Nanobody recognition of a Streptomyces DUF2690 protein

The nanobody covered a surface of strands and loops on a Streptomyces DUF2690 domain-containing protein. One loop offered methionine and aromatic side chains, a glycine-rich loop exposed its backbone, and the strands supplied a glutamate and a tryptophan.

Target sequence: MLKDVPSCGDYPEIGGTLAGAENNTSCGDGTEPNSTGAWTAKSTTVFGRTVELRYNSTTQCAWGRIVGGAPGDEIWVDRSADGGETWSPMLGFTTITSGNDAYTTQWNDAGLVMRACGTNGPGGAIECTGWF

Starting nanobody: DVQLQASGGGSVQAGGSLRLSCVASQNISSIDGMGWYRQVPGSQRERVALITYDKITYAGSVEGRFTISRDNAKNSIYLQMNNLKPEDSAVYYCRAITDKNYWGQGTQVTVSS

The predicted pose of the binder on its target:
Amino acid sequence: MLKDVPSCGDYPEIGGTLAGAENNTSCGDGTEPNSTGAWTAKSTTVFGRTVELRYNSTTQCAWGRIVGGAPGDEIWVDRSADGGETWSPMLGFTTITSGNDAYTTQWNDAGLVMRACGTNGPGGAIECTGWF
Amino acid sequence: DVQLQASGGGSVQAGGSLRLSCVASQNISSIDGMGWYRQVPGSQRERVALITYDKITYAGSVEGRFTISRDNAKNSIYLQMNNLKPEDSAVYYCRAITDKNYWGQGTQVTVSS
Repeated sequence: MLKDVPSCGDYPEIGGTLAGAENNTSCGDGTEPNSTGAWTAKSTTVFGRTVELRYNSTTQCAWGRIVGGAPGDEIWVDRSADGGETWSPMLGFTTITSGNDAYTTQWNDAGLVMRACGTNGPGGAIECTGWF
Repeated sequence: DVQLQASGGGSVQAGGSLRLSCVASQNISSIDGMGWYRQVPGSQRERVALITYDKITYAGSVEGRFTISRDNAKNSIYLQMNNLKPEDSAVYYCRAITDKNYWGQGTQVTVSS
């Protein structure tokens, strides 16, 4: 059983990921994405926005990105240790504040699966990518 | 399906306080995120405060004045609104997030100068 399932109160700061530290020097949970060599593992659309799960194979971190949007659009990621049956929800929630895009913080995806979810505006319709 | 009942709105003078409540029909520990949004007629709805698994997020305009909290035993979230300003006047809606959105009916907050 994976031991990085967070408890109330110590999740955001801990970066207590199971596998992130050895190959993921720039991938602590909730940190700025390392986009060097990253690629889009999964994508979907929500009313013209593109919602992406971005992945860095070197660090094994993933994060969400929304492009082609507008201020108020929302983006987050979910992370699962059981193939998407249960998950740590809405990690790295953020919004487009200006311009047309935004991205979440990065999260350790080694040995796990993640998906990105986004909306068309504040509280808009939700679409999520597949799990990667 | 989640049903949400919001209450606690009203009229206050600037500088006053109000506390909004939102009661959910199911155990809120199983809900991915919960929060408050507000809307003035003719404007886009805006996020006021949102509790997610890893953090609480506030709109910049309310940070330091508003506090969102959760009481799992009462299946409720709250918004404590202090030092209210006329620009806080709006209809406030609670939101629950699962695989989709659920919204309460709004509660009006009116702040007079």

Numbering ran sequentially along each chain, without an antibody scheme. The binder's CDR1 and CDR2 loops lay along target W87 to F93, while CDR3 and the framework met target E74 and P122 to I126. All structures and outcomes here came from computational prediction, and none was measured.

1. The first variant combined D32Y and K100E. Binder D32 had hydrogen-bonded to target W87 and rested against P89 and M90, near the like-charged D78, while K100 grazed target I126. The predicted effect was negative. Y32 kept the packing without the hydrogen bond, and the binder shifted, losing contacts with target F93, P122 and G123. The bulky ring may have displaced it, although the charge reversal could also have mattered.

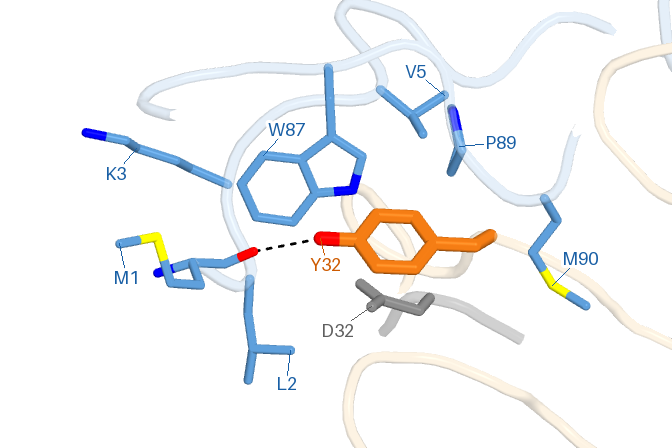
D32Y near target W87, P89 and M90, with the old side chain gray, the new one orange and target residues blue. Here and below, any dashes link polar atoms that lie close in one sampled model; the text counts only contacts that most of the models share.

2. L50I, Y53V and K55F altered CDR2 of the starting design. Binder L50 and K55 had both touched target F93, with K55 also bonding to its backbone, and Y53 had lain against target S88, P89 and L91. The predicted effect was positive, and this variant became the current lead. I50 retained target F93, F55 spanned M90 and F93, and V53 made no lasting contact. Covering this hydrophobic patch with a phenyl ring plausibly outweighed the lost hydrogen bonds of binder K55 and D54, though no change was tested alone.

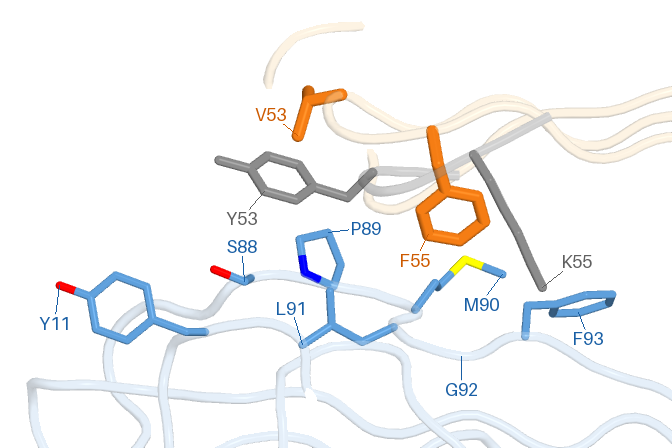
K55F and Y53V beside target S88 to F93.

3. Next came T52L, R95Y and T98W. Binder T52 had touched target M90, R95 had formed a salt bridge with target E74, and T98 had brushed target I126. The predicted effect was strongly negative, and no reliable binding arrangement emerged. Losing the charge pair was a likely cause, though two enlarged side chains may have added crowding.

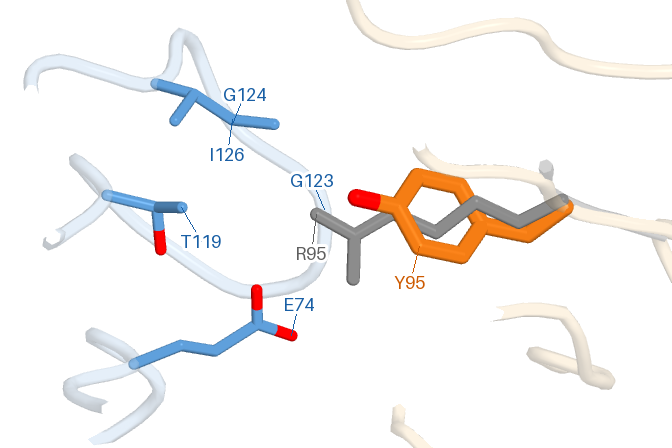
R95Y, overlaid on the earlier pose, near target E74 and G123.

4. T98Y and N101Q changed CDR3. Binder T98 had only skimmed target I126, whereas N101 lay against it and hydrogen-bonded to the backbone of target G123 and G124. This pair had a large negative predicted effect. Y98 found no stable partner, Q101 lost the G123 bond, and binder R45 lost its bond to target P122. The longer amide probably fitted the backbone's spacing less well.

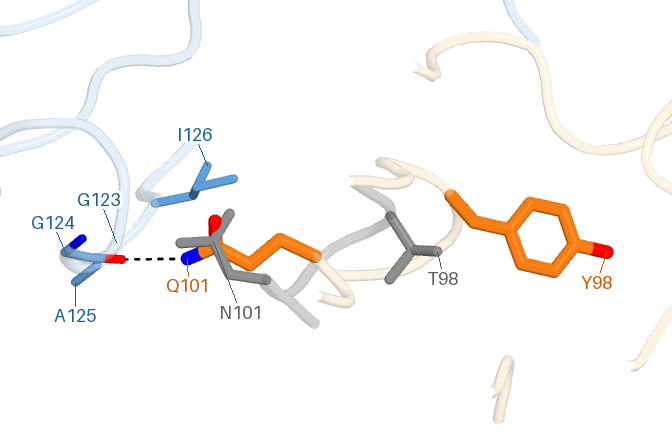
N101Q and T98Y beside target G123 to I126.

5. This variant carried D32N, T52A and D99G. Binder D32 had bonded to target W87, T52 had met target M90, and D99 had scarcely reached target I126. The predicted effect proved strongly negative. N32 preserved the hydrogen bond, while A52 nearly lost M90. Thinner packing there may have contributed, but the contacts did not explain so large a decline.

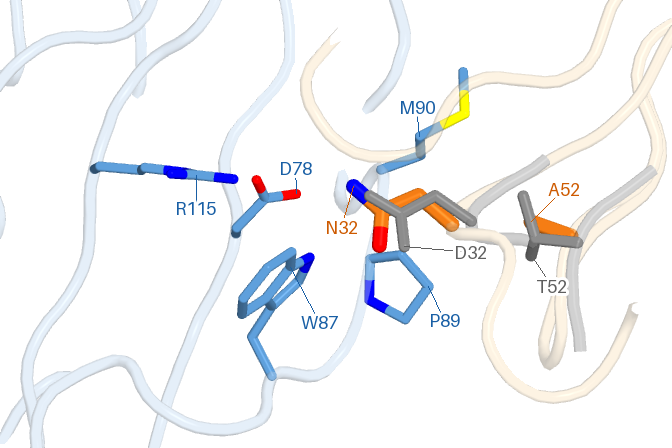
D32N and T52A with target D78, W87, P89 and M90.

6. D32Y, T57A and N101H replaced residues that had, respectively, bonded to target W87, grazed F93, and bonded to G123 and G124. Together they had a strongly negative predicted effect. Y32 and A57 made little or no contact, and H101 kept only packing against target I126. Binder I31 gained contact with target T86 and W87, apparently too little to offset the lost hydrogen bonds.

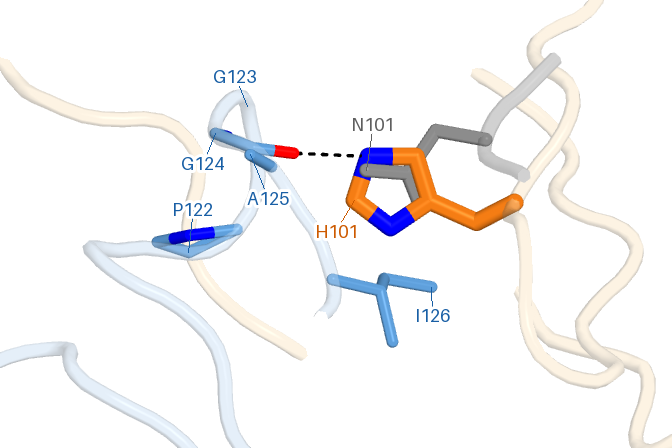
N101H beside target P122 to I126.

7. D32A, K100M and N101T came together. Binder D32 had engaged target W87 and P89, K100 had brushed target I126, and N101 had held the glycine-rich loop. The predicted effect was large and negative. A32 retained only P89, M100 stayed peripheral, and T101 hardly reached the loop. Threonine was probably too short to reproduce asparagine's bonds.

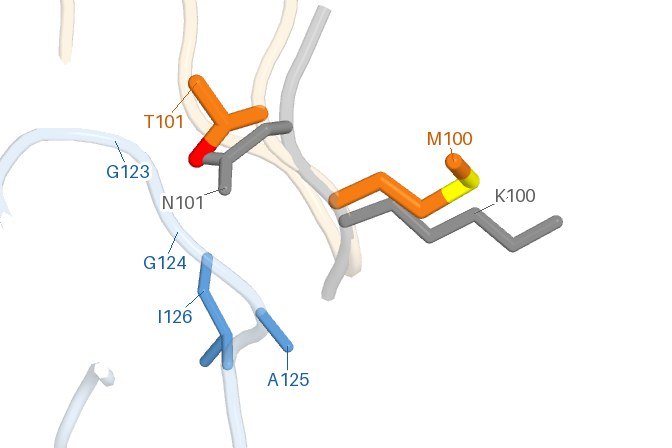
N101T and K100M near target G123, G124 and I126.

8. T52G, R95S and K100S shortened residues that had, respectively, touched target M90, paired with E74 and skimmed I126. The predicted effect was strongly negative, and the binder could not be placed with confidence. As in variant 3, removal of the salt bridge was a plausible cause, although both variants also changed binder T52.

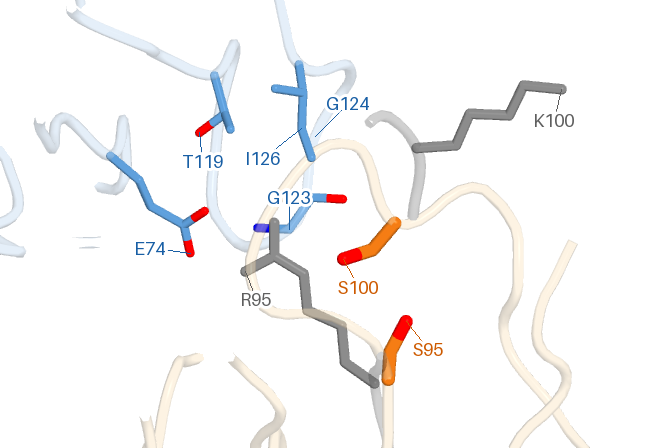
R95S and K100S, overlaid on the earlier pose, near target E74, G123 and I126.

9. K100Q accompanied N101I. Binder K100 had lain at the edge of target I126, while N101 supplied two hydrogen bonds to the target backbone. Here the predicted effect was negative. I101 nestled against target T119, G124 and I126, but its side chain could form neither bond, and binder R45 lost its bond to target P122. Hydrophobic contact seemed an incomplete substitute for polar recognition.

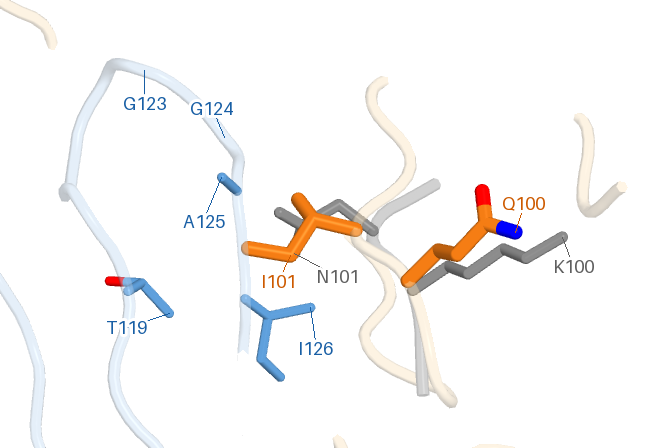
N101I and K100Q with target T119, G124 and I126.

10. The changes were T52S, I97L and T98G. Binder T52 had contacted target M90, I97 had sat against target W76 and M90, and T98 had grazed target I126. A negative predicted effect followed. S52 and L97 kept their partners, L97 added I126, and G98 had no persistent contact. These contacts offered no clear explanation, though glycine may have loosened CDR3.

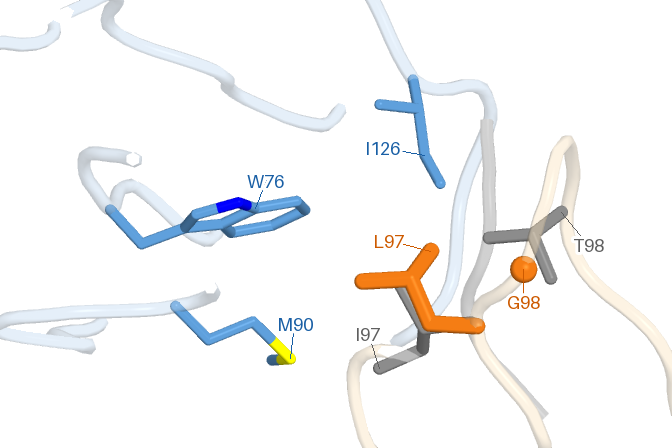
I97L and T98G near target W76, M90 and I126.

11. I97R, D99N and N101S all fell in CDR3. Binder I97 had covered target W76 and M90, D99 had brushed target I126, and N101 had bonded to target G123 and G124. The predicted effect was strongly negative, leaving no dependable pose. Placing a charge against hydrophobic residues and shortening the hydrogen-bonding side chain could each have contributed.

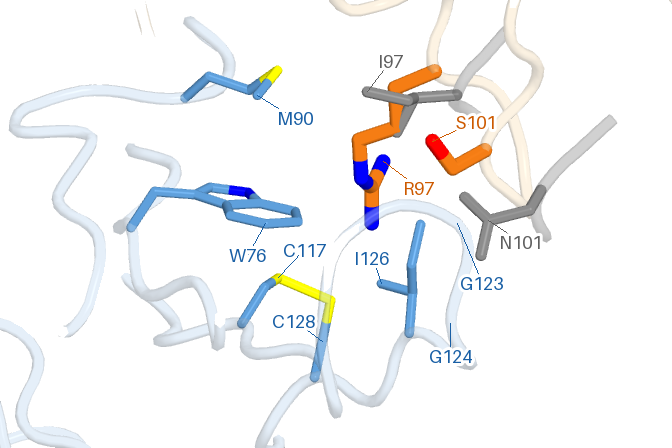
I97R and N101S with target W76, M90, G123 and G124.

12. D32M was paired with D99G. Binder D32 had bonded to target W87 while sitting near the acidic D78, and D99 had made only glancing contact with target I126. The predicted effect was positive, making this the current lead. M32 merely brushed target P89, and G99 skimmed target R115, I126 and C128. However, binder I31 now rested against target T86 and W87, bonding to W87 through its own backbone. That rearrangement may have supplied the gain. Relief of charge repulsion was not a sufficient explanation, since other variants lacking D32 had fared worse.

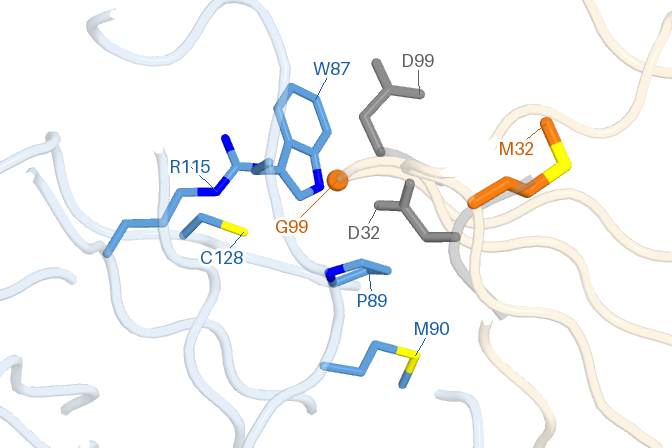
D32M and D99G near target W87, P89, R115 and C128.

13. I31T and F55K were made in the new lead, where binder I31 had engaged target T86 and W87, and F55 had touched target M90. Their predicted effect was strongly negative. T31 barely reached W87, K55 returned to target F93, and binder I50 lost M90. Binder R47 gained a salt bridge with target E74, but this apparently could not compensate for the weakened contacts along T86 to M90.

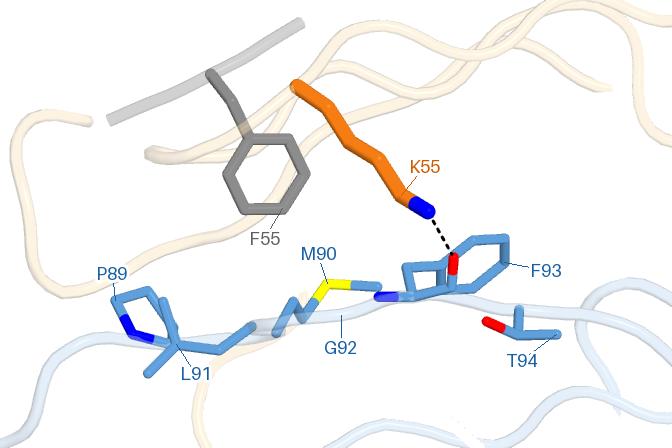
F55K beside target M90 and F93.

14. This variant introduced G33V, D54S and I97W. Binder G33 had lightly touched target P89 and M90, D54 had grazed target S88, and I97 had fitted against target W76 and M90. The predicted effect was large and negative, with no trustworthy placement of the binder. Valine and tryptophan may have overfilled the space around M90.

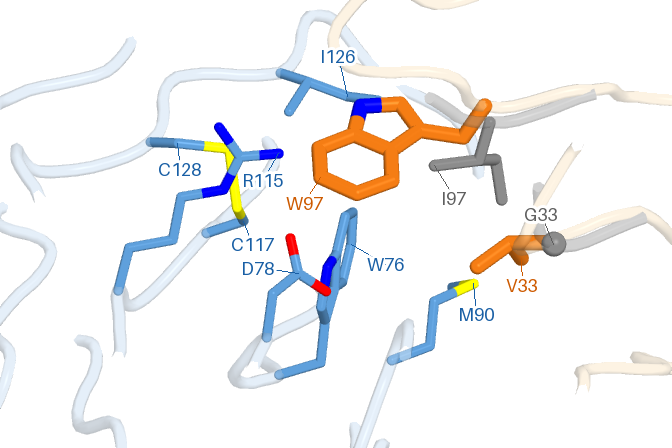
I97W and G33V, overlaid on the earlier pose, near target W76 and M90.

15. F55W and T57S altered CDR2, where binder F55 had leaned on target M90 and T57 had skimmed target F93. The predicted effect was roughly neutral, and the current lead was retained. W55 touched both target residues and bonded to the M90 backbone, while S57 made no regular contact. The site seemed to tolerate a larger ring, though the added contacts brought no evident benefit.

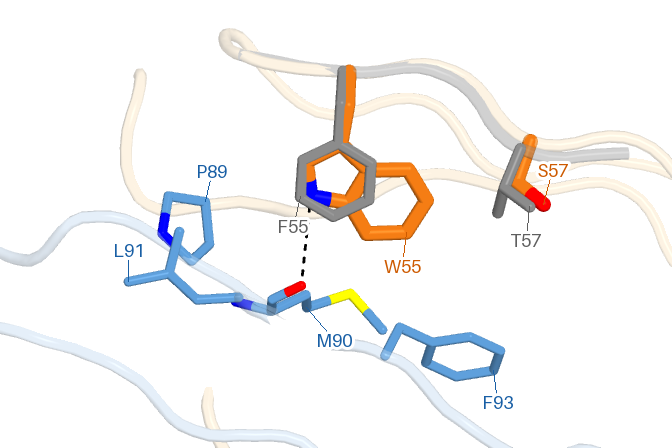
F55W and T57S beside target M90 and F93.

The best design was variant 12, carrying D32M, L50I, Y53V, K55F and D99G. Relative to the start, their combined predicted effect was strongly positive, and the interface was modelled with confidence.

Final nanobody: DVQLQASGGGSVQAGGSLRLSCVASQNISSIMGMGWYRQVPGSQRERVAIITVDFITYAGSVEGRFTISRDNAKNSIYLQMNNLKPEDSAVYYCRAITGKNYWGQGTQVTVSS

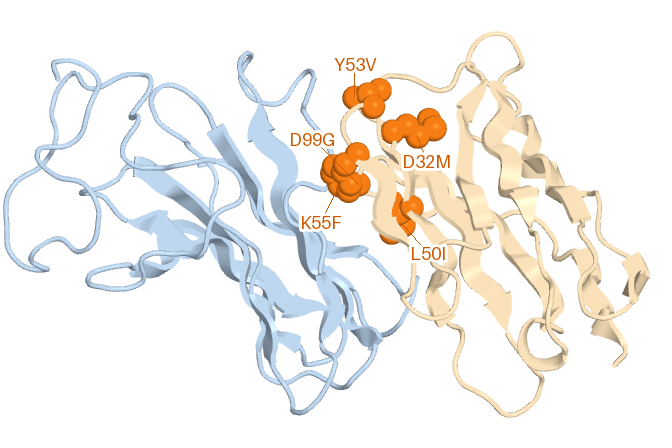
The final complex, with the target pale blue, the binder pale orange and side chains differing from the start shown as orange spheres.

The predictions favored a binder with precise polar contacts beside a hydrophobic patch. Binder R95 paired with target E74, and binder N101 bonded to the G123 and G124 backbone, supported by framework Y37, Q44, R45 and W103. Every variant replacing that arginine or asparagine fared worse, although always alongside other changes.

For packing, the predictions favored binder I31 against target T86 and W87, and binder I97 against target W76 and M90. Binder I50, T52 and an aromatic residue at 55 covered the region around target M90 and F93. Position 32 did not need its acid when the neighboring I31 engaged the target. The changes to avoid, on this computed evidence, were losing R95 or N101, placing tyrosine at 32, trimming 52, returning lysine to 55, and adding charge or bulk at 97.